# Reshaping an antibody interface against a plasmid stabilization protein

The target was a bacterial plasmid stabilization protein: MSVRYTPRARRHLDGIAAFISAHNEEAARRVGVRIRETIELLAEFPRMGHKGTVSHTLEMVVPGLPFIVVYRVDSNGGQENLIVLGIYHCAQLRPAKSQ

The starting antibody Fv, with heavy (H:) and light (L:) chains each numbered sequentially, was: VH: EVQLVESGGGLVQPGGSLRLSCAASGFTFSNYDMNWVRQAPGKGLEWVSYILYFWGVTYYADSVKGRFTISRDNAKNSLYLQMNSLRAEDTAVYYCARVSDLSPEGDYFDHWGQGTLVTVSS VL: DIQLTQSPSSLSASVGDRVTITCQASQDIDSYLNWYQQKPGKAPKLLIYDATTLQTGVPSRFSGSGSGTDFTFTISSLQPEDIATYYCQQEYDAYTFTFGGGTKVEIK

Backbone model:
Amino acid sequence: MSVRYTPRARRHLDGIAAFISAHNEEAARRVGVRIRETIELLAEFPRMGHKGTVSHTLEMVVPGLPFIVVYRVDSNGGQENLIVLGIYHCAQLRPAKSQ
Amino acid sequence: EVQLVESGGGLVQPGGSLRLSCAASGFTFSNYDMNWVRQAPGKGLEWVSYILYFWGVTYYADSVKGRFTISRDNAKNSLYLQMNSLRAEDTAVYYCARVSDLSPEGDYFDHWGQGTLVTVSS
Amino acid sequence: DIQLTQSPSSLSASVGDRVTITCQASQDIDSYLNWYQQKPGKAPKLLIYDATTLQTGVPSRFSGSGSGTDFTFTISSLQPEDIATYYCQQEYDAYTFTFGGGTKVEIK
């Protein structure tokens, strides 16, 4: 299925890259590649993620890195798309409704 | 109830500096991206600056880059805007605005403060 | 940069009238368009996000439609409390949040 990034997810990717590249530009590149490879795999196997805290979302930990991809599969206009909603650091609390 | 209260506005001369504050309550401040939006007298809304809730990642409108600095103190539930090298065109009501929680549809400013007036005049 | 052109810049209508406001984007912005209401002397309030979805607590007389470059905001039956300026705002660009110029709505 096709992959789409929300503007939020794009800000997250660019923010992660900018933060890491201030210390190590090559590490930032490798992190970016690893995240994109994980997303490409999710586009092929969307059930690899687990149920997220937000209704109709899924989450996948990026292998070997402290990042979580939050996504959904959307049937917009009869087409199924993988929608990347955000990329979060595992140590950060996400906004959550506990009920 | 979500509340955002701006303060620190006032009269300042061109070239001067001001620091705006926004006190947040009624939500977990550290989990939300935040914005400053301004409105010159009799004019429309103009986005000023955006701060992500993690790693201090910031974005600015071209009109304020290099002069304004957005920051946050999550322990104090506070958002700040440091405004340097102020100009007459910076005269506006400045609003603090919260970005929506994780939404499948996108980002929008779901709660706004009442604003604080900054007047830059000789 | 993405420009948003609102039309009209102002309008007068009677209570009970249908009011229609348009917002045109300078490029395709998908559905990443929001509508805000600003009553005189008050802060803006979100009414509609993602072009068509009503924010919780917003009366059903407000609606939004459109995608791509052409968007419409409608008040099905204008009420006295709807006197305000209405702004469209794009969030398609990850780094900037452009507002339209606003539409002032008044009662005849």
């Amino acid at each position: 299925m096709s992959v789409r990034y929300t503007p939020r997810a794009r800000r997250h990717l660019d923010g992660i890259a900018a933060f890491i590249s201030a210390h190590n530009e090559e590490a930032a590149r490798r992190v970016g590649v690893r995240i994109r490879e994980t997303i490409e795999l999710l586009a092929e196997f969307p059930r690899m993620g687990h149920k997220g805290t937000v209704s109709h979302t899924l989450e996948m930990v990026v292998p070997g890195l402290p990042f979580i991809v939050v996504y959904r599969v959307d049937s917009n206009g009869g087409q199924e798309n993988l929608i990347v909603l955000g990329i979060y650091h595992c140590a950060q609390l996400r906004p959550a409704k506990s009920q | 109830e979500v509340q955002l209260v701006e303060s620190g506005g006032g009269l300042v001369q061109p070239g001067g500096s001001l620091r705006l504050s926004c006190a947040a309550s009624g939500f977990t401040f550290s989990n939300y991206d935040m914005n400053w939006v301004r409105q010159a007298p009799g004019k429309g809304l103009e986005w000023v600056s955006y701060i992500l809730y993690f790693w201090g990642v910031t974005y600015y409108a071209d009109s304020v880059k290099g002069r304004f600095t957005i920051s946050r103190d999550n322990a104090k539930n506070s958002l700040y805007l440091q405004m340097n090298s102020l100009r007459a065109e910076d005269t506006a009501v400045y609003y603090c605005a919260r970005v929506s929680d994780l939404s499948p549809e996108g980002d929008y400013f779901d709660h706004w403060g009442q604003g604080t007036l900054v007047t830059v005049s000789s | 940069d993405i420009q948003l052109t609102q039309s009209p810049s102002s309008l007068s209508a009677s209570v009970g009238d249908r009011v229609t406001i348009t917002c045109q984007a300078s490029q395709d912005i998908d559905s990443y368009l929001n509508w805000y209401q600003q009553k005189p002397g008050k802060a803006p309030k979100l009414l509609i996000y993602d072009a068509t979805t009503l924010q919780t607590g917003v009366p059903s007389r407000f609606s939004g439609s459109g995608s791509g470059t052409d968007f419409t905001f409608t008040i099905s039956s204008l009420q006295p409390e709807d006197i305000a300026t209405y702004y469209c705002q794009q969030e398609y660009d990850a780094y900037t949040f452009t507002f339209g110029g606003g539409t002032k709505v008044e009662i005849k």

All structures and binding effects described here were predicted by computation, not measured.

## The heavy-chain loops and their light-chain neighbours

The first variant combined H:L102F with L:Y95L, and predicted binding was about the same. The phenylalanine kept target residues V54 and Y88 (target residues carry no prefix) but exchanged R8, V70 and L85 for P95. Leucine could not make the hydrogen bond from L:Y95 to D14, although H:Y59 picked one up, perhaps compensating. The starting design remained the incumbent, the best so far and the base for the next variant.

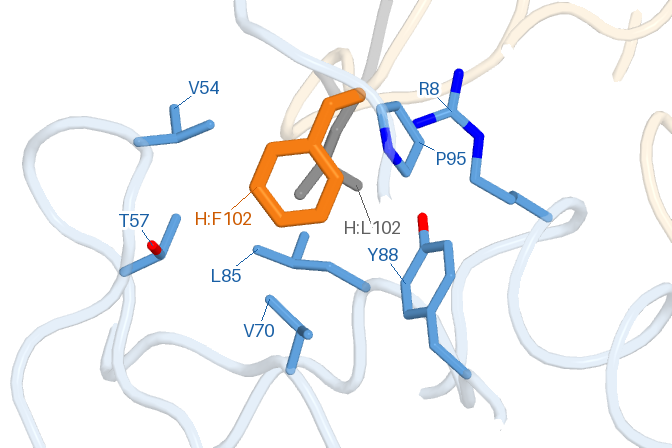
H:L102F near target V54, Y88 and P95, with the old side chain gray, the new one orange and target residues blue. These views use one predicted model apiece and draw its polar contacts as dashes; only those that persist from model to model count as bonds in the text.

H:Y53K with L:E91D also left the modelled interaction essentially unchanged. Lysine gave up the tyrosine's packing against Y88 and Q92, while either acid at L:91 only grazed P7. The antibody shifted, and new packing against R11 and G15 may have offset the losses.

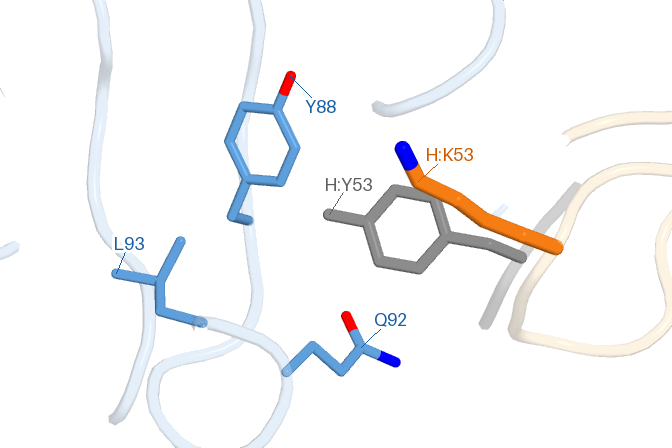
H:Y53K beside target Y88, Q92 and L93.

A variant carrying H:Y50R and H:F54I was predicted to bind more weakly. Arginine replaced a hydrogen bond to R11 with a nearby positive charge, which probably repelled it. The smaller isoleucine still reached I16 but lost H12 and Q92. Either mutation could have been responsible.

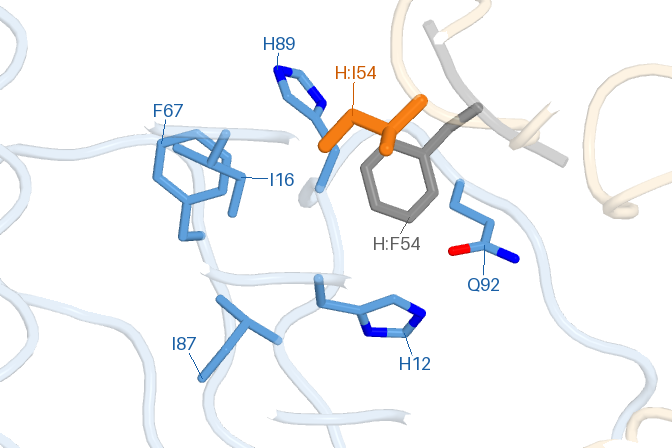
H:F54I among target H12, I16, F67, H89 and Q92.

Pairing L:D30N with L:F97H made little difference to predicted binding. The neutral asparagine lost the salt bridge to R4, which gained a hydrogen bond from L:Y32 instead. Position L:97 stayed at the fringe of R11 with either ring.

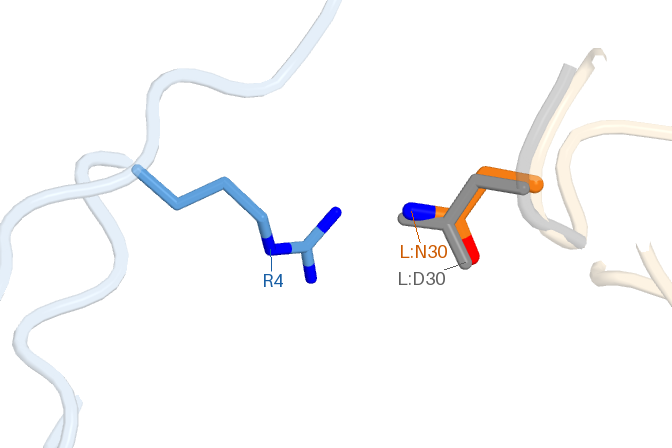
L:D30N next to target R4.

With H:Y59S and H:L102Y, the modelled interaction again held level. H:Y59 had only brushed R11 and G15, so serine had little to lose. Tyrosine at H:102 retained V54, V70 and Y88 but not R8 or L85. Together with the earlier phenylalanine, this suggested that the position tolerated different bulky side chains.

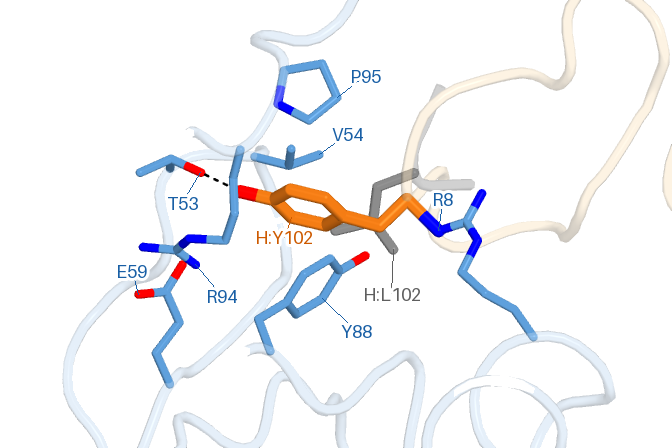
H:L102Y with target R8, V54, Y88 and P95.

L:D93W and L:A94T together weakened the modelled interaction. The aspartate had hardly engaged the target, whereas tryptophan lay across Y5, T6, P7 and R10. Next door, however, threonine lost the alanine's packing against P7 and R10 and its backbone hydrogen bond to R11. The added bulk may have pushed this stretch of backbone away.

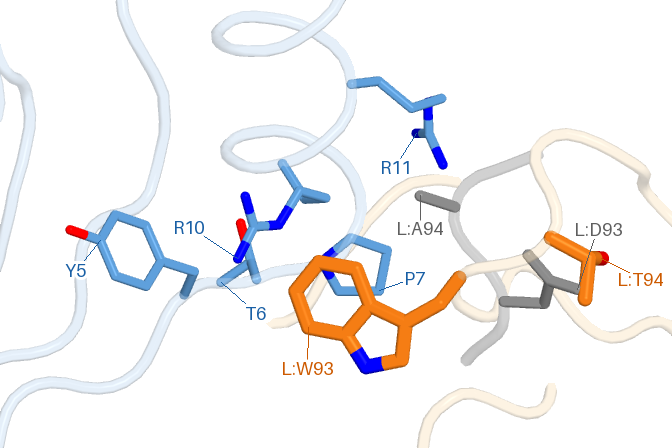
L:D93W and L:A94T alongside target Y5, T6, P7, R10 and R11.

## CDR-H2 and CDR-H3 around H12, Q92 and R8

The variant with H:L52Y and H:G106S was predicted to bind more tightly and became the incumbent. Leucine had scarcely reached R11 and H12. The longer tyrosine rested against H12 and hydrogen-bonded to H12 and Q92, plausibly because a ring tipped with a hydroxyl suited these polar neighbours. H:S106 made a backbone hydrogen bond to R8, where glycine had had no stable contact.

The antibody also settled into a different position. H:Y53 left Y88 and hydrogen-bonded to Q92, H:F54 gained H89 and H:W55 gained G15, while H:S100 and H:D101 released R8. Both mutations were carried forward, and this comparison could not divide the credit.

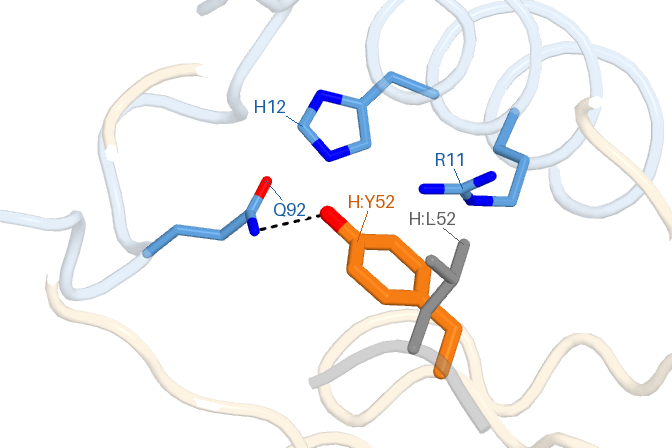
H:L52Y with target R11, H12 and Q92.

Against this new incumbent, H:Y53D with H:D107E gave a weaker modelled interaction. The short aspartate at H:53 lost the bond to Q92, as did neighbouring H:Y52. Glutamate at H:107 preserved the charge and the salt bridge to R11, but no longer bridged to R8. Contacts suffered in both loops, so neither mutation could be singled out.

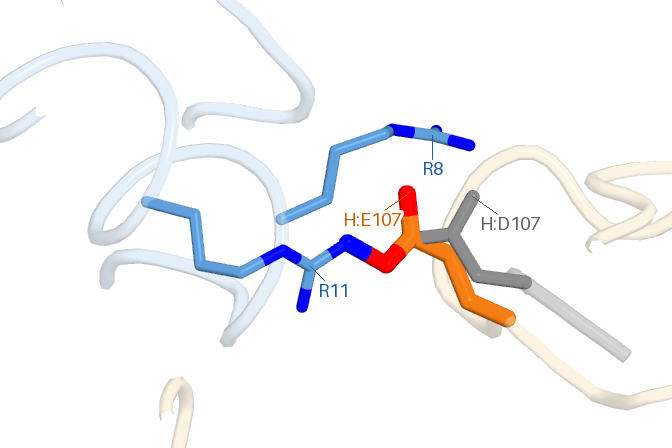
H:D107E beside target R8 and R11.

Combining the reversion H:S106G with L:Y92F also weakened predicted binding. The backbone hydrogen bonds from H:106 to R8 and from L:92 to R10 survived, so the local contacts did not explain the result. Elsewhere, H:Y52 lost Q92 and H:L102 lost a contact with K97. A more flexible loop after the return to glycine was one possible cause.

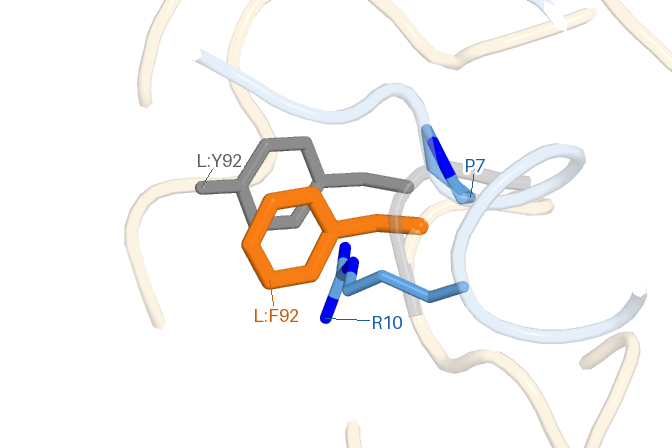
L:Y92F near target P7 and R10.

## The CDR-H2 aromatics

The modelled interaction got weaker with H:F54M and H:W55I. The tryptophan had covered a largely hydrophobic patch of G15, I16, F19, F67 and H89, whereas isoleucine merely skimmed F19 and Q92. Methionine kept Q92 but lost H89 and A91, and the bond from H:Y52 to Q92 disappeared. Both replacements were hydrophobic, which suggested that size and shape mattered here too.

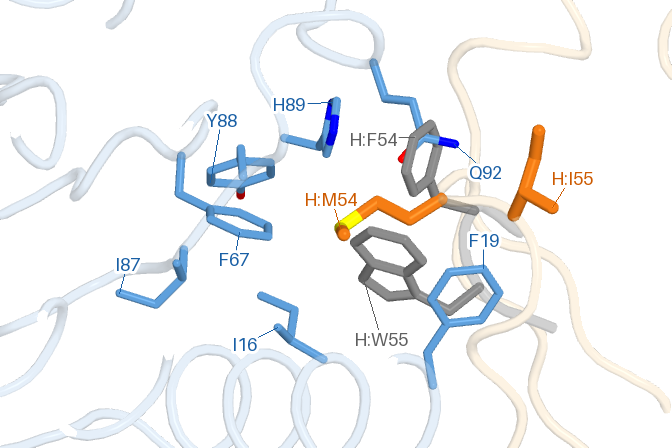
H:W55I and H:F54M facing target I16, F19, F67, H89 and Q92.

Next came H:Y52F with L:E91D, a variant predicted to bind more weakly. Without its hydroxyl, the H:52 ring lost the hydrogen bonds to H12 and Q92 and leaned against R11 instead of H12. L:91 remained marginal at P7. Because L:E91D had already appeared in a neutral variant, the missing hydroxyl was the likelier cause.

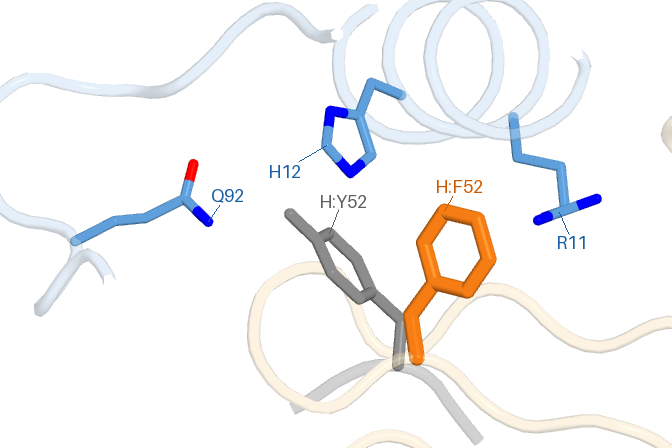
H:Y52F with target R11, H12 and Q92.

## The CDR-H3 acids alongside CDR-H2

H:F54T with H:D107E made the modelled interaction much weaker. Threonine touched and hydrogen-bonded to Q92 but gave up the ring's contacts with H89 and A91, and H:Y52 lost its own bond to Q92. This time glutamate kept the salt bridges to R8 and R11. The contacts thus pointed toward the missing ring, although they did not fully explain so large a drop or rule out a cost from the longer acid.

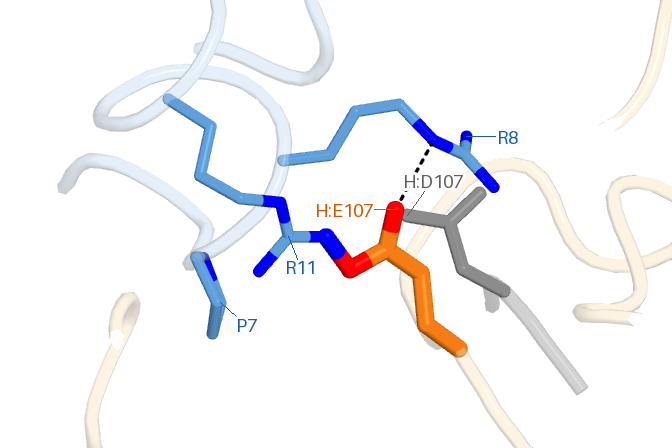
H:D107E near target P7, R8 and R11.

A variant with H:Y53I and H:E105A was likewise predicted to bind far more weakly. Isoleucine could not supply the hydrogen bond to Q92, and alanine removed a salt bridge to R72 along with packing against L85. H:Y52 also lost its bonds to H12 and Q92. Backbone bonds from H:S100 and H:D101 to R8 returned, but apparently could not compensate.

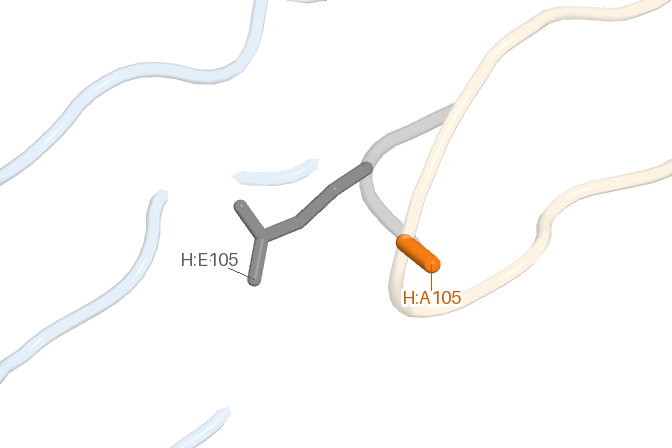
H:E105A, with the old binder overlaid on the new pose and no target residue near enough to draw.

Predicted binding was also far weaker with H:Y52L and H:D107L. Leucine at H:52 gave up the bonds to H12 and Q92. Leucine at H:107 lay against P7, R8 and R11, but offered the arginines no opposite charge. The antibody shifted, and H:Y53 lost Q92 as well. Nonpolar packing seemed a poor substitute for these polar contacts.

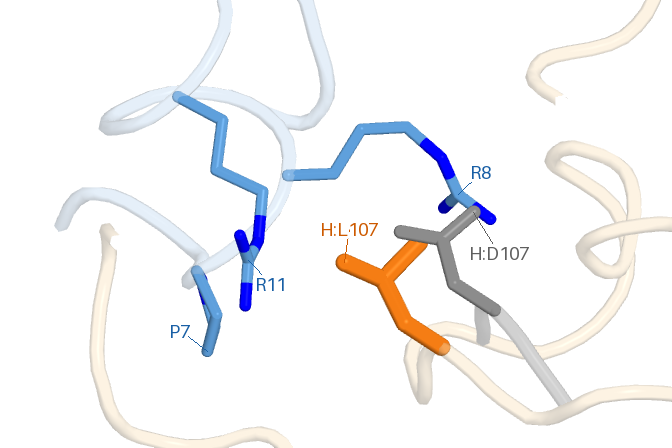
H:D107L against target P7, R8 and R11.

## The edges of CDR-H1 and CDR-H2

With H:N31D and H:V57S, the modelled interaction got stronger, and this variant became the incumbent. Aspartate lost the asparagine's faint contact with target L93, and serine only grazed G15, where valine had packed. Neither change directly explained the gain. Elsewhere, H:Y53 added packing against Q92 and H:E105 against T6, while H:L102 lost K97. The loops may have seated better, or the extra negative charge may have suited this arginine-rich surface.

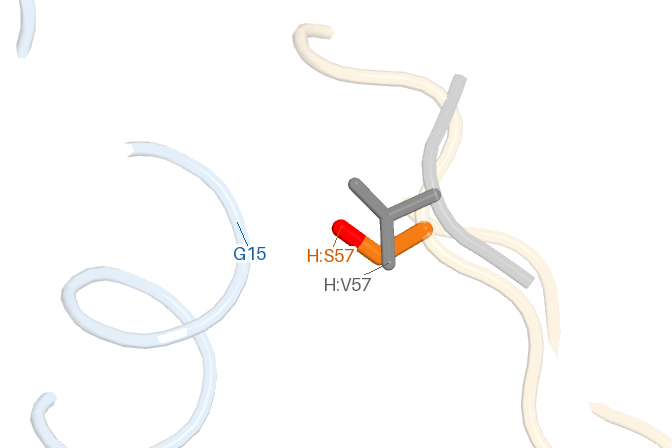
H:V57S next to target G15.

## The whole interface

The best design overall carried H:N31D, H:L52Y, H:V57S and H:G106S, with an unchanged light chain. It was predicted to bind far more tightly than the start, through a confidently modelled interface.

Its sequence was: VH: EVQLVESGGGLVQPGGSLRLSCAASGFTFSDYDMNWVRQAPGKGLEWVSYIYYFWGSTYYADSVKGRFTISRDNAKNSLYLQMNSLRAEDTAVYYCARVSDLSPESDYFDHWGQGTLVTVSS VL: DIQLTQSPSSLSASVGDRVTITCQASQDIDSYLNWYQQKPGKAPKLLIYDATTLQTGVPSRFSGSGSGTDFTFTISSLQPEDIATYYCQQEYDAYTFTFGGGTKVEIK

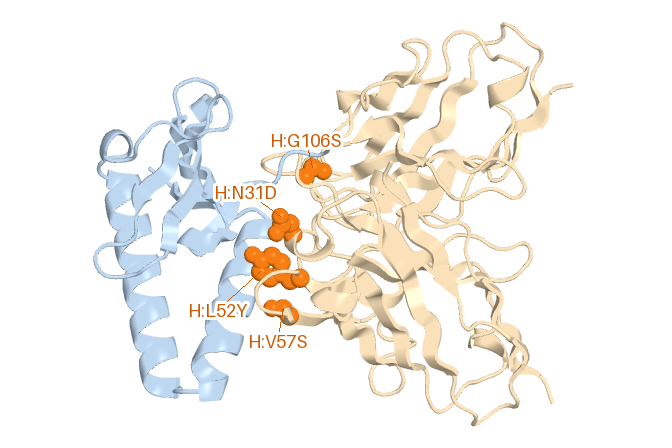
The final complex, with the target pale blue, the binder pale orange and side chains that differ from the start as orange spheres.

The predictions favored an aromatic run in CDR-H2: tyrosine at H:52 to hydrogen-bond with H12 and Q92, tyrosine at H:53 to join it at Q92, phenylalanine at H:54 against H89 and A91, and tryptophan at H:55 over I16, F19 and F67. In CDR-H3 they favored acids facing arginines, with glutamate at H:105 for R72 and aspartate at H:107 for R8 and R11, while the backbone around H:S106 held R8. Alanine at L:94 kept the light-chain backbone within reach of R11, and aspartate at H:31 with serine at H:57 was favored as a pair.

Since mutations always came in pairs, the cautions for single positions remained inferences. The predictions argued against placing a positive charge beside R11, removing the H:52 hydroxyl, replacing the rings at H:54 and H:55, neutralizing H:E105 or H:D107, lengthening H:D107, and crowding L:93 and L:94.